# Shaping a nanobody against a DUF861 protein

The starting design is a nanobody (VHH) modelled against a DUF861 domain-containing protein from Pseudomonadota.

Target: MAIENLKGAAAIPSDALEDRGTVDIPLSDPPCTLRGLTKAIVGRDDVQTGVWECSPGRFRRNNPHGEFMHFLSGECTFTSDEGEVLNIQGGDTLFFSPNTEGVWDVHTTVRKVYVLV

Starting design: QVQLVESGGGLVQTGDSLRLSCAASGRTDNIYTMGWFRQAPGKERELVAAIIVSSNKAYYADFAKGRFTISRDNAKNMLYLRMSSLKPEDTAVYYCAASVRENLLSYYYSLRYWGQGTQVTVSS

Folding the sequences together gives this model.
Amino acid sequence: MAIENLKGAAAIPSDALEDRGTVDIPLSDPPCTLRGLTKAIVGRDDVQTGVWECSPGRFRRNNPHGEFMHFLSGECTFTSDEGEVLNIQGGDTLFFSPNTEGVWDVHTTVRKVYVLV
Amino acid sequence: QVQLVESGGGLVQTGDSLRLSCAASGRTDNIYTMGWFRQAPGKERELVAAIIVSSNKAYYADFAKGRFTISRDNAKNMLYLRMSSLKPEDTAVYYCAASVRENLLSYYYSLRYWGQGTQVTVSS
């Protein structure tokens, strides 16, 4: 059994994260840009974990999988299509149920660790 | 793996309507999002409208609301953009785009495929 270690995730320089392009449905200009890294979990092809970093701006996202998120830094707001508003900052932990839809408004560059389930 | 071919661009006058089409071919069963983007001379490429395939929900840039309509024909793998009340400011190359999700590992970054673009020119 292997242990996957995301050592010092908050301290990884942004330029050491992989360029992951822009968000799919940008609602602002310039579009939010993404950087990150992905860790595979041995024996669990149905699970993804990693680091995700997103520049300021607004975008729409549908989350088809359940997702655990712990924000390391930055500030953003998520507004669900059902009207729930979450104000998020570094230190916050969220779990989204599958098929959560809404709008992200990133105020300062955010970084999170996540697990898709 | 996904190919996108735009058509329907051209020269029109202020106030005219125009319908853009985008034919998708290849491995289209994994398409998550389709959309239209545009790039005017000297400007960056910007979103016009997008549609999430699973829910058929559409989203529009502010300049497009009320004038443009995105729609999709799933059976034909066609994406459309109907543009009405066209203005000289709408002059741009219009690009069809698709994002795909081939597996769970690509969830947080989608492969994005682009057409070669179709020119729309709106004269005053």

The binder surrounds the target's Asp24–Ile25–Pro26 loop, meeting the aspartate with polar CDR3 side chains and its neighbours with mostly nonpolar ones. Binder residues 104–108, also in CDR3, lie across a surface that includes target Gln48, Trp52, His65 and Leu116. Numbering is sequential along each chain, not an antibody scheme.

All structures and binding effects here come from computational prediction rather than laboratory measurement.

## Design 1: T33V/L105R/Y108M

Problem: Binder Thr33 touches target Ile25, Leu105 touches target Gln48, and Tyr108 lies against target Trp52 while hydrogen-bonding to Glu67 and Lys112. Is T33V/L105R/Y108M expected to enhance or reduce affinity?

Solution: It is expected to enhance it, and becomes the current lead. Val33 keeps Ile25, Arg105 keeps a backbone bond to Gln48, and Met108 retains the nonpolar contacts without tyrosine's hydrogen bonds. No single mutation can be credited.

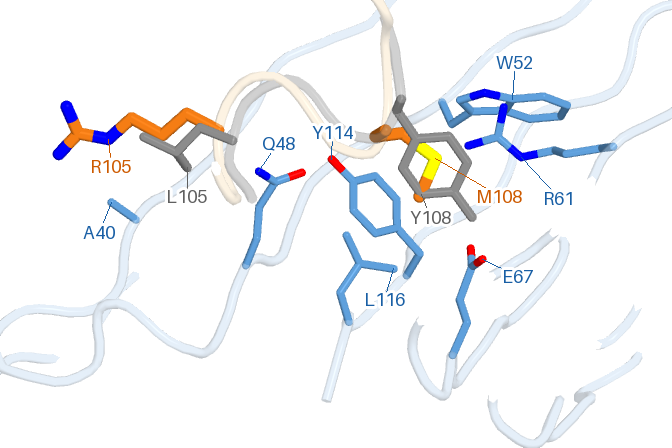
Y108M and L105R, with old side chains gray and new ones orange, near target Gln48, Trp52 and Glu67 in blue. In every panel, a dashed line is a polar contact in that particular model; the text goes by what most predictions agree on, which may be fewer bonds.

## Design 2: S110T

Problem: Binder Ser110 hydrogen-bonds to target Asp24. Can you tell whether S110T damages the interface?

Solution: Yes, binding likely suffers, so the lead stands. Threonine keeps that bond and adds one to target Thr22's backbone, while binder Arg101 loses its salt bridge to Asp24. The extra methyl may disturb this particular set of neighbours.

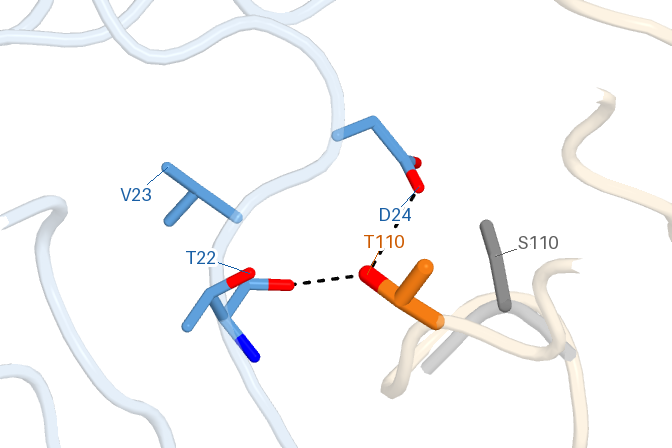
S110T beside target Thr22, Val23 and Asp24.

## Design 3: Y107V

Problem: Binder Tyr107 rests on target Pro64, His65 and Leu116. Briefly: Y107V and binding?

Solution: Little predicted effect, and tyrosine stays. Valine loses Pro64 and a hydrogen bond to His65's backbone but still touches His65 and Leu116, suggesting that a ring is dispensable here.

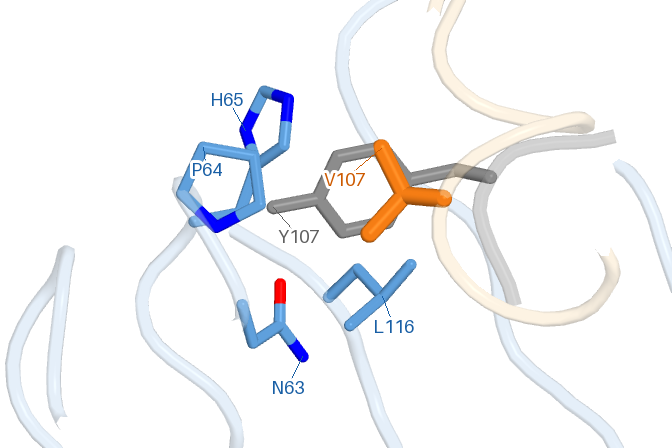
Y107V near target Pro64, His65 and Leu116.

## Design 4: S106D/M108H

Problem: Binder Ser106 grazes target Gln48, and Met108 sits among target Trp52, Glu67, Tyr114 and Leu116. Should S106D/M108H raise or lower predicted affinity?

Solution: It is expected to raise it, and both mutations are kept. Asp106 settles against Gln48, while His108 preserves the packing and hydrogen-bonds to target Arg61 and Glu67. A polar ring plausibly suits this partly charged site, though either mutation could be responsible.

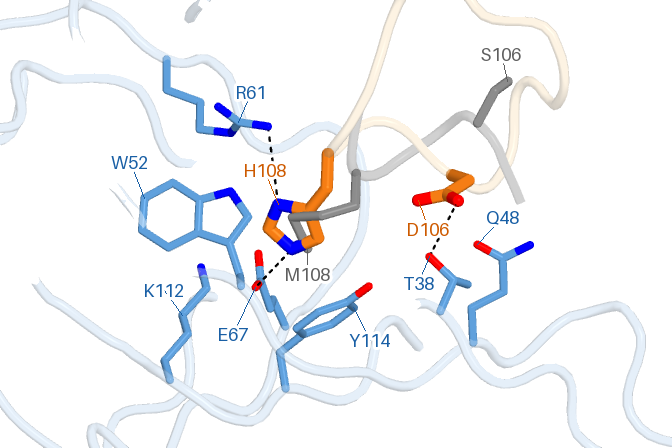
M108H and S106D near target Gln48, Trp52, Arg61 and Glu67.

## Design 5: V33F

Problem: Binder Val33, in CDR1, leans on target Ile25. Would you say V33F harms the interface?

Solution: Yes, binding likely suffers greatly, and valine stays. The binder can no longer be placed reliably, so contacts offer no explanation. A phenyl ring may simply be too large beside the target loop.

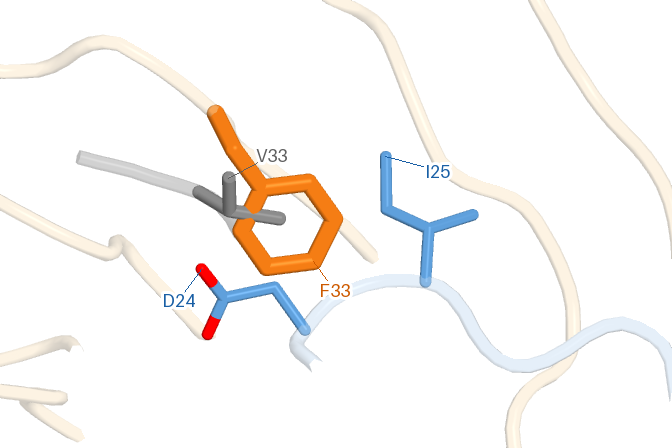
V33F beside target Asp24 and Ile25.

## Design 6: L104E

Problem: In the current lead, Leu104 only brushes target His65. In short: L104E and binding?

Solution: It is predicted to impair binding and is dropped. Glu104 bonds to His65 through its own backbone, but the binder shifts, losing contacts with target Gln48 and Pro64. Nearby target acids such as Asp46 may disfavor another negative charge.

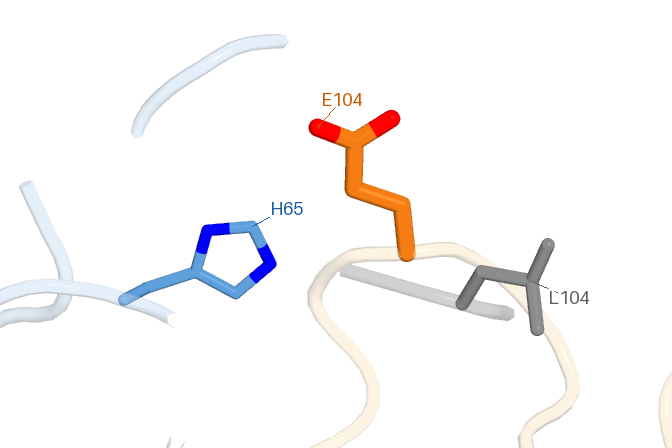
L104E beside target His65.

## Design 7: Y107Q

Problem: Binder Tyr107 now covers target Asn63, Pro64, His65 and Leu116. Is Y107Q expected to be affinity-enhancing or affinity-reducing?

Solution: It is expected to be neither, so the lead is unchanged. Glutamine covers the same residues and hydrogen-bonds to target Glu67 and His65's backbone. Those bonds may only repay the cost of removing water from its amide.

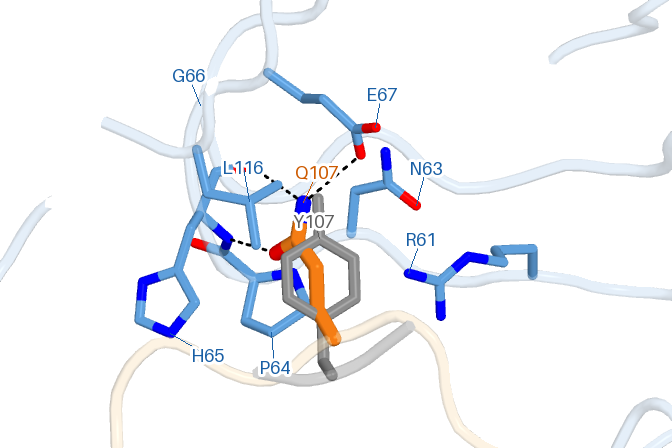
Y107Q near target Asn63, His65 and Glu67.

## Design 8: R101L

Problem: Binder Arg101 forms a salt bridge with target Asp24 but lies close to target Arg61. Can you tell whether R101L damages the interface?

Solution: No, it likely benefits binding, and this becomes the current lead. Leu101 makes no lasting target contact, while binder Val33 gains Asp24 and Asp106 bonds to target Tyr114. Relieving repulsion from Arg61 may outweigh the lost bridge, since Asp24 has other partners.

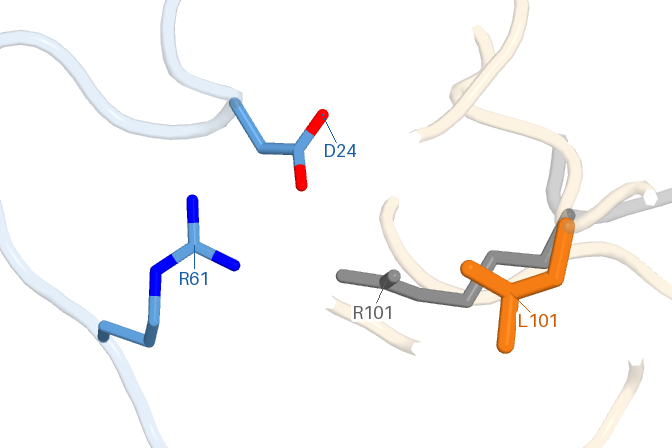
R101L near target Asp24 and Arg61.

## Design 9: S99K

Problem: Binder Ser99, early in CDR3, hydrogen-bonds to target Asp24. Briefly: S99K and binding?

Solution: Predicted binding weakens, so serine stays. Lysine forms a salt bridge with Asp24, but binder Val33 loses that residue and His108 loses its bond to target Lys112. The longer side chain may crowd an already well-surrounded aspartate.

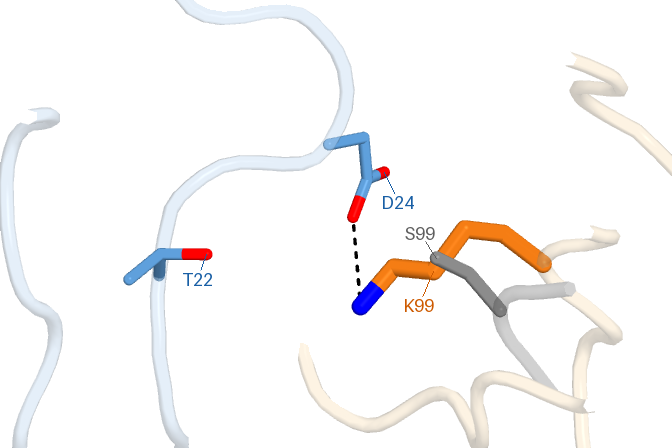
S99K near target Thr22 and Asp24.

## Design 10: A50D/S99A/Y109Q

Problem: Binder Ala50, in CDR2, touches target Ile25, Ser99 bonds to target Asp24, and Tyr109 lies against target Arg20 and Trp52. Is A50D/S99A/Y109Q expected to enhance or reduce affinity?

Solution: A large reduction is expected, and none is kept. The binder shifts, with Ala99 and Gln109 making no stable contact. Asp50 pairs with target Arg60 but puts charge against nonpolar Ile25. Any of these changes could contribute.

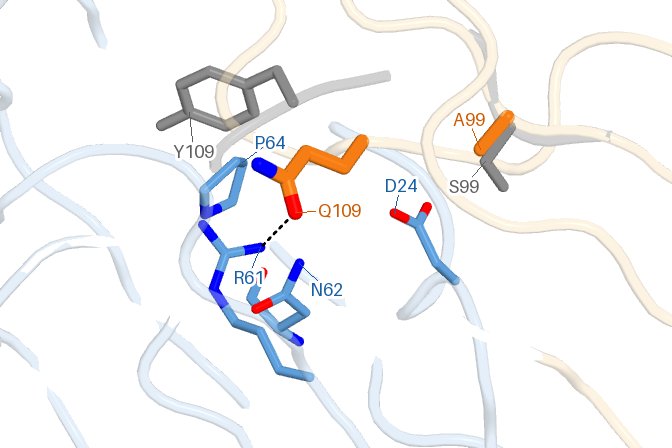
Y109Q and S99A near target Asp24, Arg61 and Pro64, with the old binder overlaid on the new pose.

## Design 11: K57L/S99Y/S110H

Problem: Binder Lys57 pairs with target Glu101, while Ser99 and Ser110 both hydrogen-bond to target Asp24. Would K57L/S99Y/S110H damage the interface?

Solution: Yes, binding likely suffers severely, and the lead stands. No dependable arrangement emerges. Two rings may crowd Asp24, and leucine cannot form a salt bridge, but these effects cannot be separated.

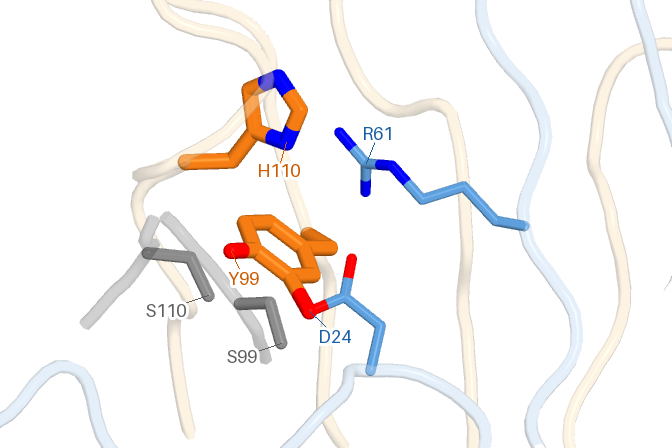
S110H and S99Y near target Asp24 and Arg61.

## Design 12: S110T

Problem: Ser110 still bonds to target Asp24 in the current lead. S110T and binding?

Solution: Improved, by prediction, and the mutation is kept. Thr110 both bonds to and presses against Asp24, and binder Arg105 gains hydrogen bonds to target Gln48 and His65. The same mutation fared worse before S106D, M108H and R101L. Perhaps removing binder Arg101 from beside Asp24 leaves room for the methyl.

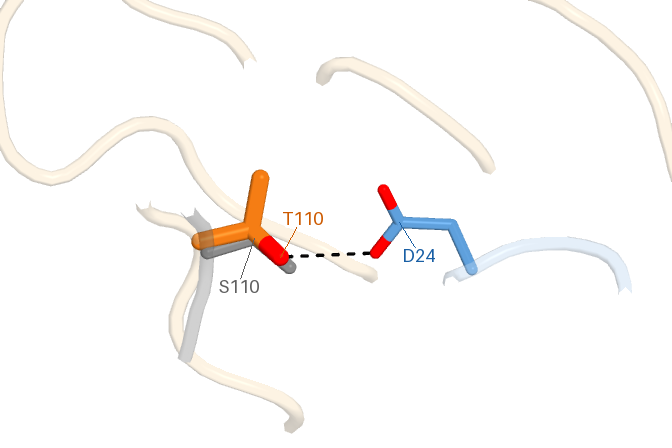
S110T beside target Asp24.

## Design 13: Y107W

Problem: Binder Tyr107 hydrogen-bonds to target Asn63 and Glu67 and covers Pro64, His65 and Leu116. Should Y107W raise or lower predicted affinity?

Solution: It is expected to lower it sharply, so tyrosine stays. Tryptophan loses all those partners and touches target Arg20 instead. A site that accepts valine and glutamine apparently lacks space for a double ring.

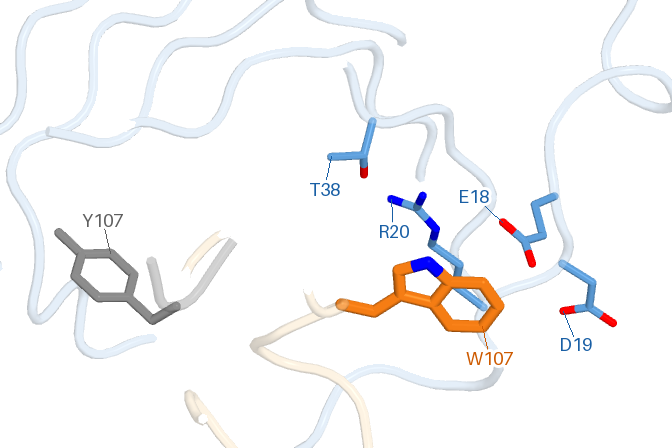
Y107W near target Glu18, Arg20 and Thr38, with the old binder overlaid on the new pose.

## Design 14: K57E

Problem: Binder Lys57, in CDR2, forms salt bridges with target Asp81 and Glu101. Can you tell whether K57E harms the interface?

Solution: Yes, binding likely suffers greatly, and lysine stays. Glu57 finds no steady partner, and CDR3 loses contacts with target Gln48. Reversing the charge probably turns attraction to this acidic patch into repulsion.

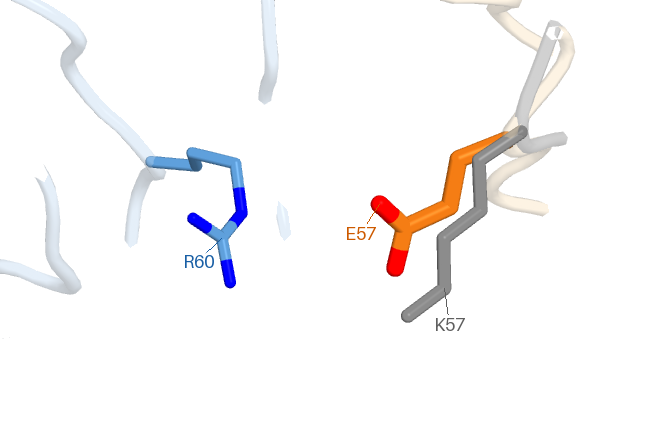
K57E near target Arg60, with the old binder overlaid on the new pose.

## Design 15: R105N/Y109A

Problem: Binder Arg105 hydrogen-bonds to target Gln48, His65 and the backbones of Asp46 and Val117, while Tyr109 touches target Arg20. Briefly: R105N/Y109A and binding?

Solution: Predicted binding is much weaker, and neither is kept. Asn105 retains only a bond to His65, whereas Ala109 still touches Arg20. Losing arginine's reach is a plausible cause, though the missing ring may also matter.

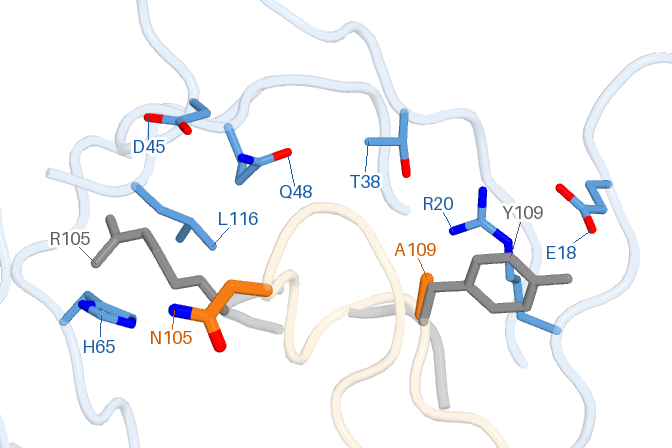
R105N and Y109A near target Arg20, Gln48 and His65.

## Design 16: Y32R/I52V

Problem: Binder Tyr32, in CDR1, touches target Asp24 and Pro64 and bonds to Asn62's backbone. Binder Ile52, in CDR2, touches target Ile25 and Asn62. Is Y32R/I52V expected to enhance or reduce affinity?

Solution: It is expected to reduce it greatly, so the lead stands. Arg32 gains a salt bridge to Asp24, but Val52 scarcely reaches Ile25 and the binder shifts, breaking some of its Arg105 bonds. The new charge pair seemingly cannot offset the poorer fit.

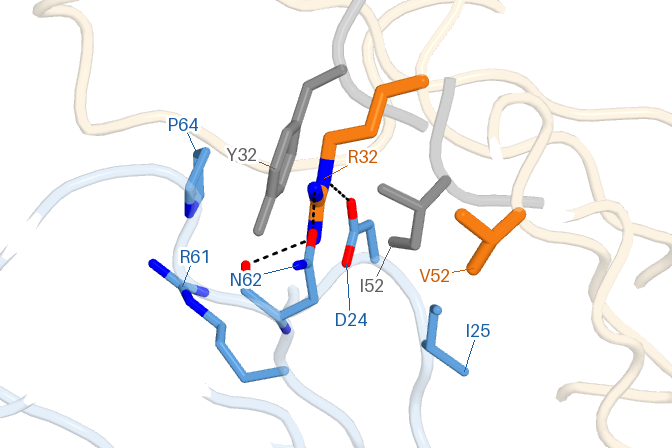
Y32R and I52V near target Asp24, Ile25 and Asn62.

## Design 17: Y32E/R105N

Problem: Binder Tyr32 lies against target Asp24 and Pro64, and Arg105 holds its network around target Gln48. Would you say Y32E/R105N damages the interface?

Solution: Yes, binding likely suffers badly, and both are dropped. The binder moves, Glu32 bonds only to target Asn62, and Asn105 has no lasting contact. Repulsion from Asp24 may compound the loss of arginine's bonds.

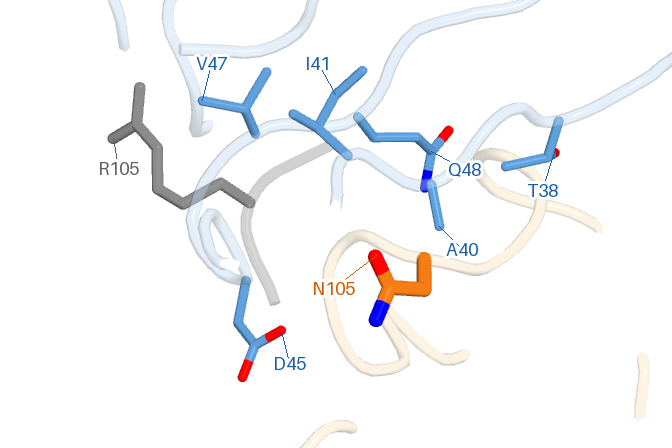
R105N near target Asp45, Val47 and Gln48, with the old binder overlaid on the new pose.

## Design 18: N103L/D106M/Y107K

Problem: Binder Asn103 has no stable target contact, Asp106 bonds to target Tyr114, and Tyr107 bonds to target Asn63 and Glu67. In short: N103L/D106M/Y107K and binding?

Solution: It is predicted to impair binding severely, and the lead stands. With no reliable placement, the cause is uncertain, though replacing two adjacent hydrogen-bonding residues may unsettle CDR3.

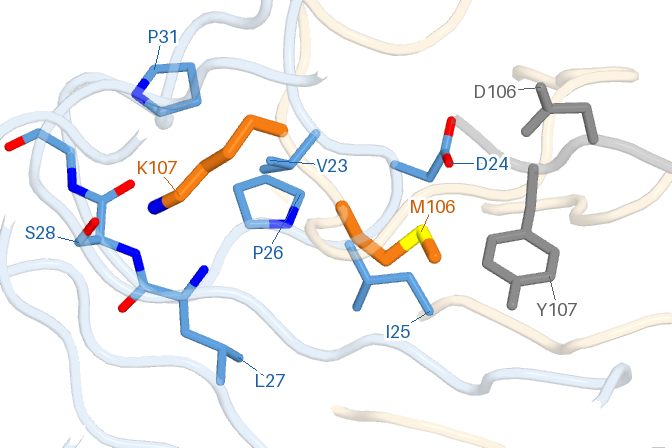
Y107K and D106M with target Asp24, Ile25 and Pro26, the variant overlaid on the earlier design's pose.

## What this target wants

The best design is Design 12, which carries T33V/R101L/L105R/S106D/Y108H/S110T. It is predicted to bind far better than the start, with a confidently modelled interface.

Final design: QVQLVESGGGLVQTGDSLRLSCAASGRTDNIYVMGWFRQAPGKERELVAAIIVSSNKAYYADFAKGRFTISRDNAKNMLYLRMSSLKPEDTAVYYCAASVLENLRDYHYTLRYWGQGTQVTVSS

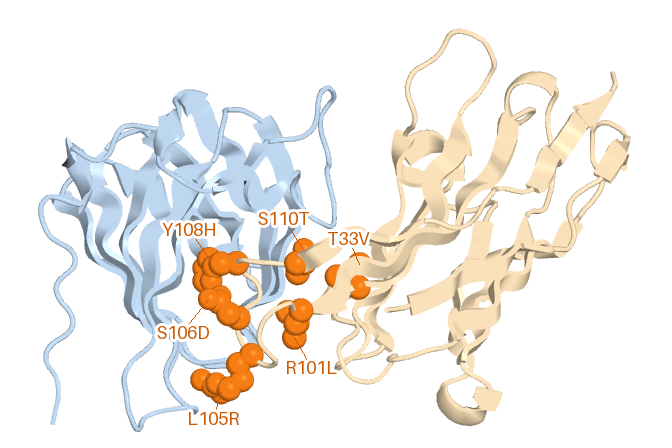
The final complex, with the target pale blue, the binder pale orange and side chains that differ from the start as orange spheres.

The predictions favor a close fit around the target's Asp24–Ile25–Pro26 loop. Binder Ser99 and Thr110 offer Asp24 small hydroxyl side chains, Arg112 supplies a salt bridge, and Tyr32 lies alongside. Nonpolar binder residues Val33, Ala50 and Ile52 enclose Ile25, while framework Phe37 and Leu47 meet Pro26.

Elsewhere they favor a positive charge at binder position 57, facing target Asp81 and Glu101, and a long hydrogen-bond donor at 105. Binder Asp106 and His108 combine packing with polar bonds around target Tyr114 and Glu67. Binder position 107 tolerates tyrosine, glutamine or valine.

The predictions disfavor extra bulk at binder positions 33, 99 and 107, glutamate at 57 or 104, and arginine at 101 near target Arg61. A new salt bridge does not guarantee a predicted gain, and a mutation that fails in one setting can help once its neighbours change.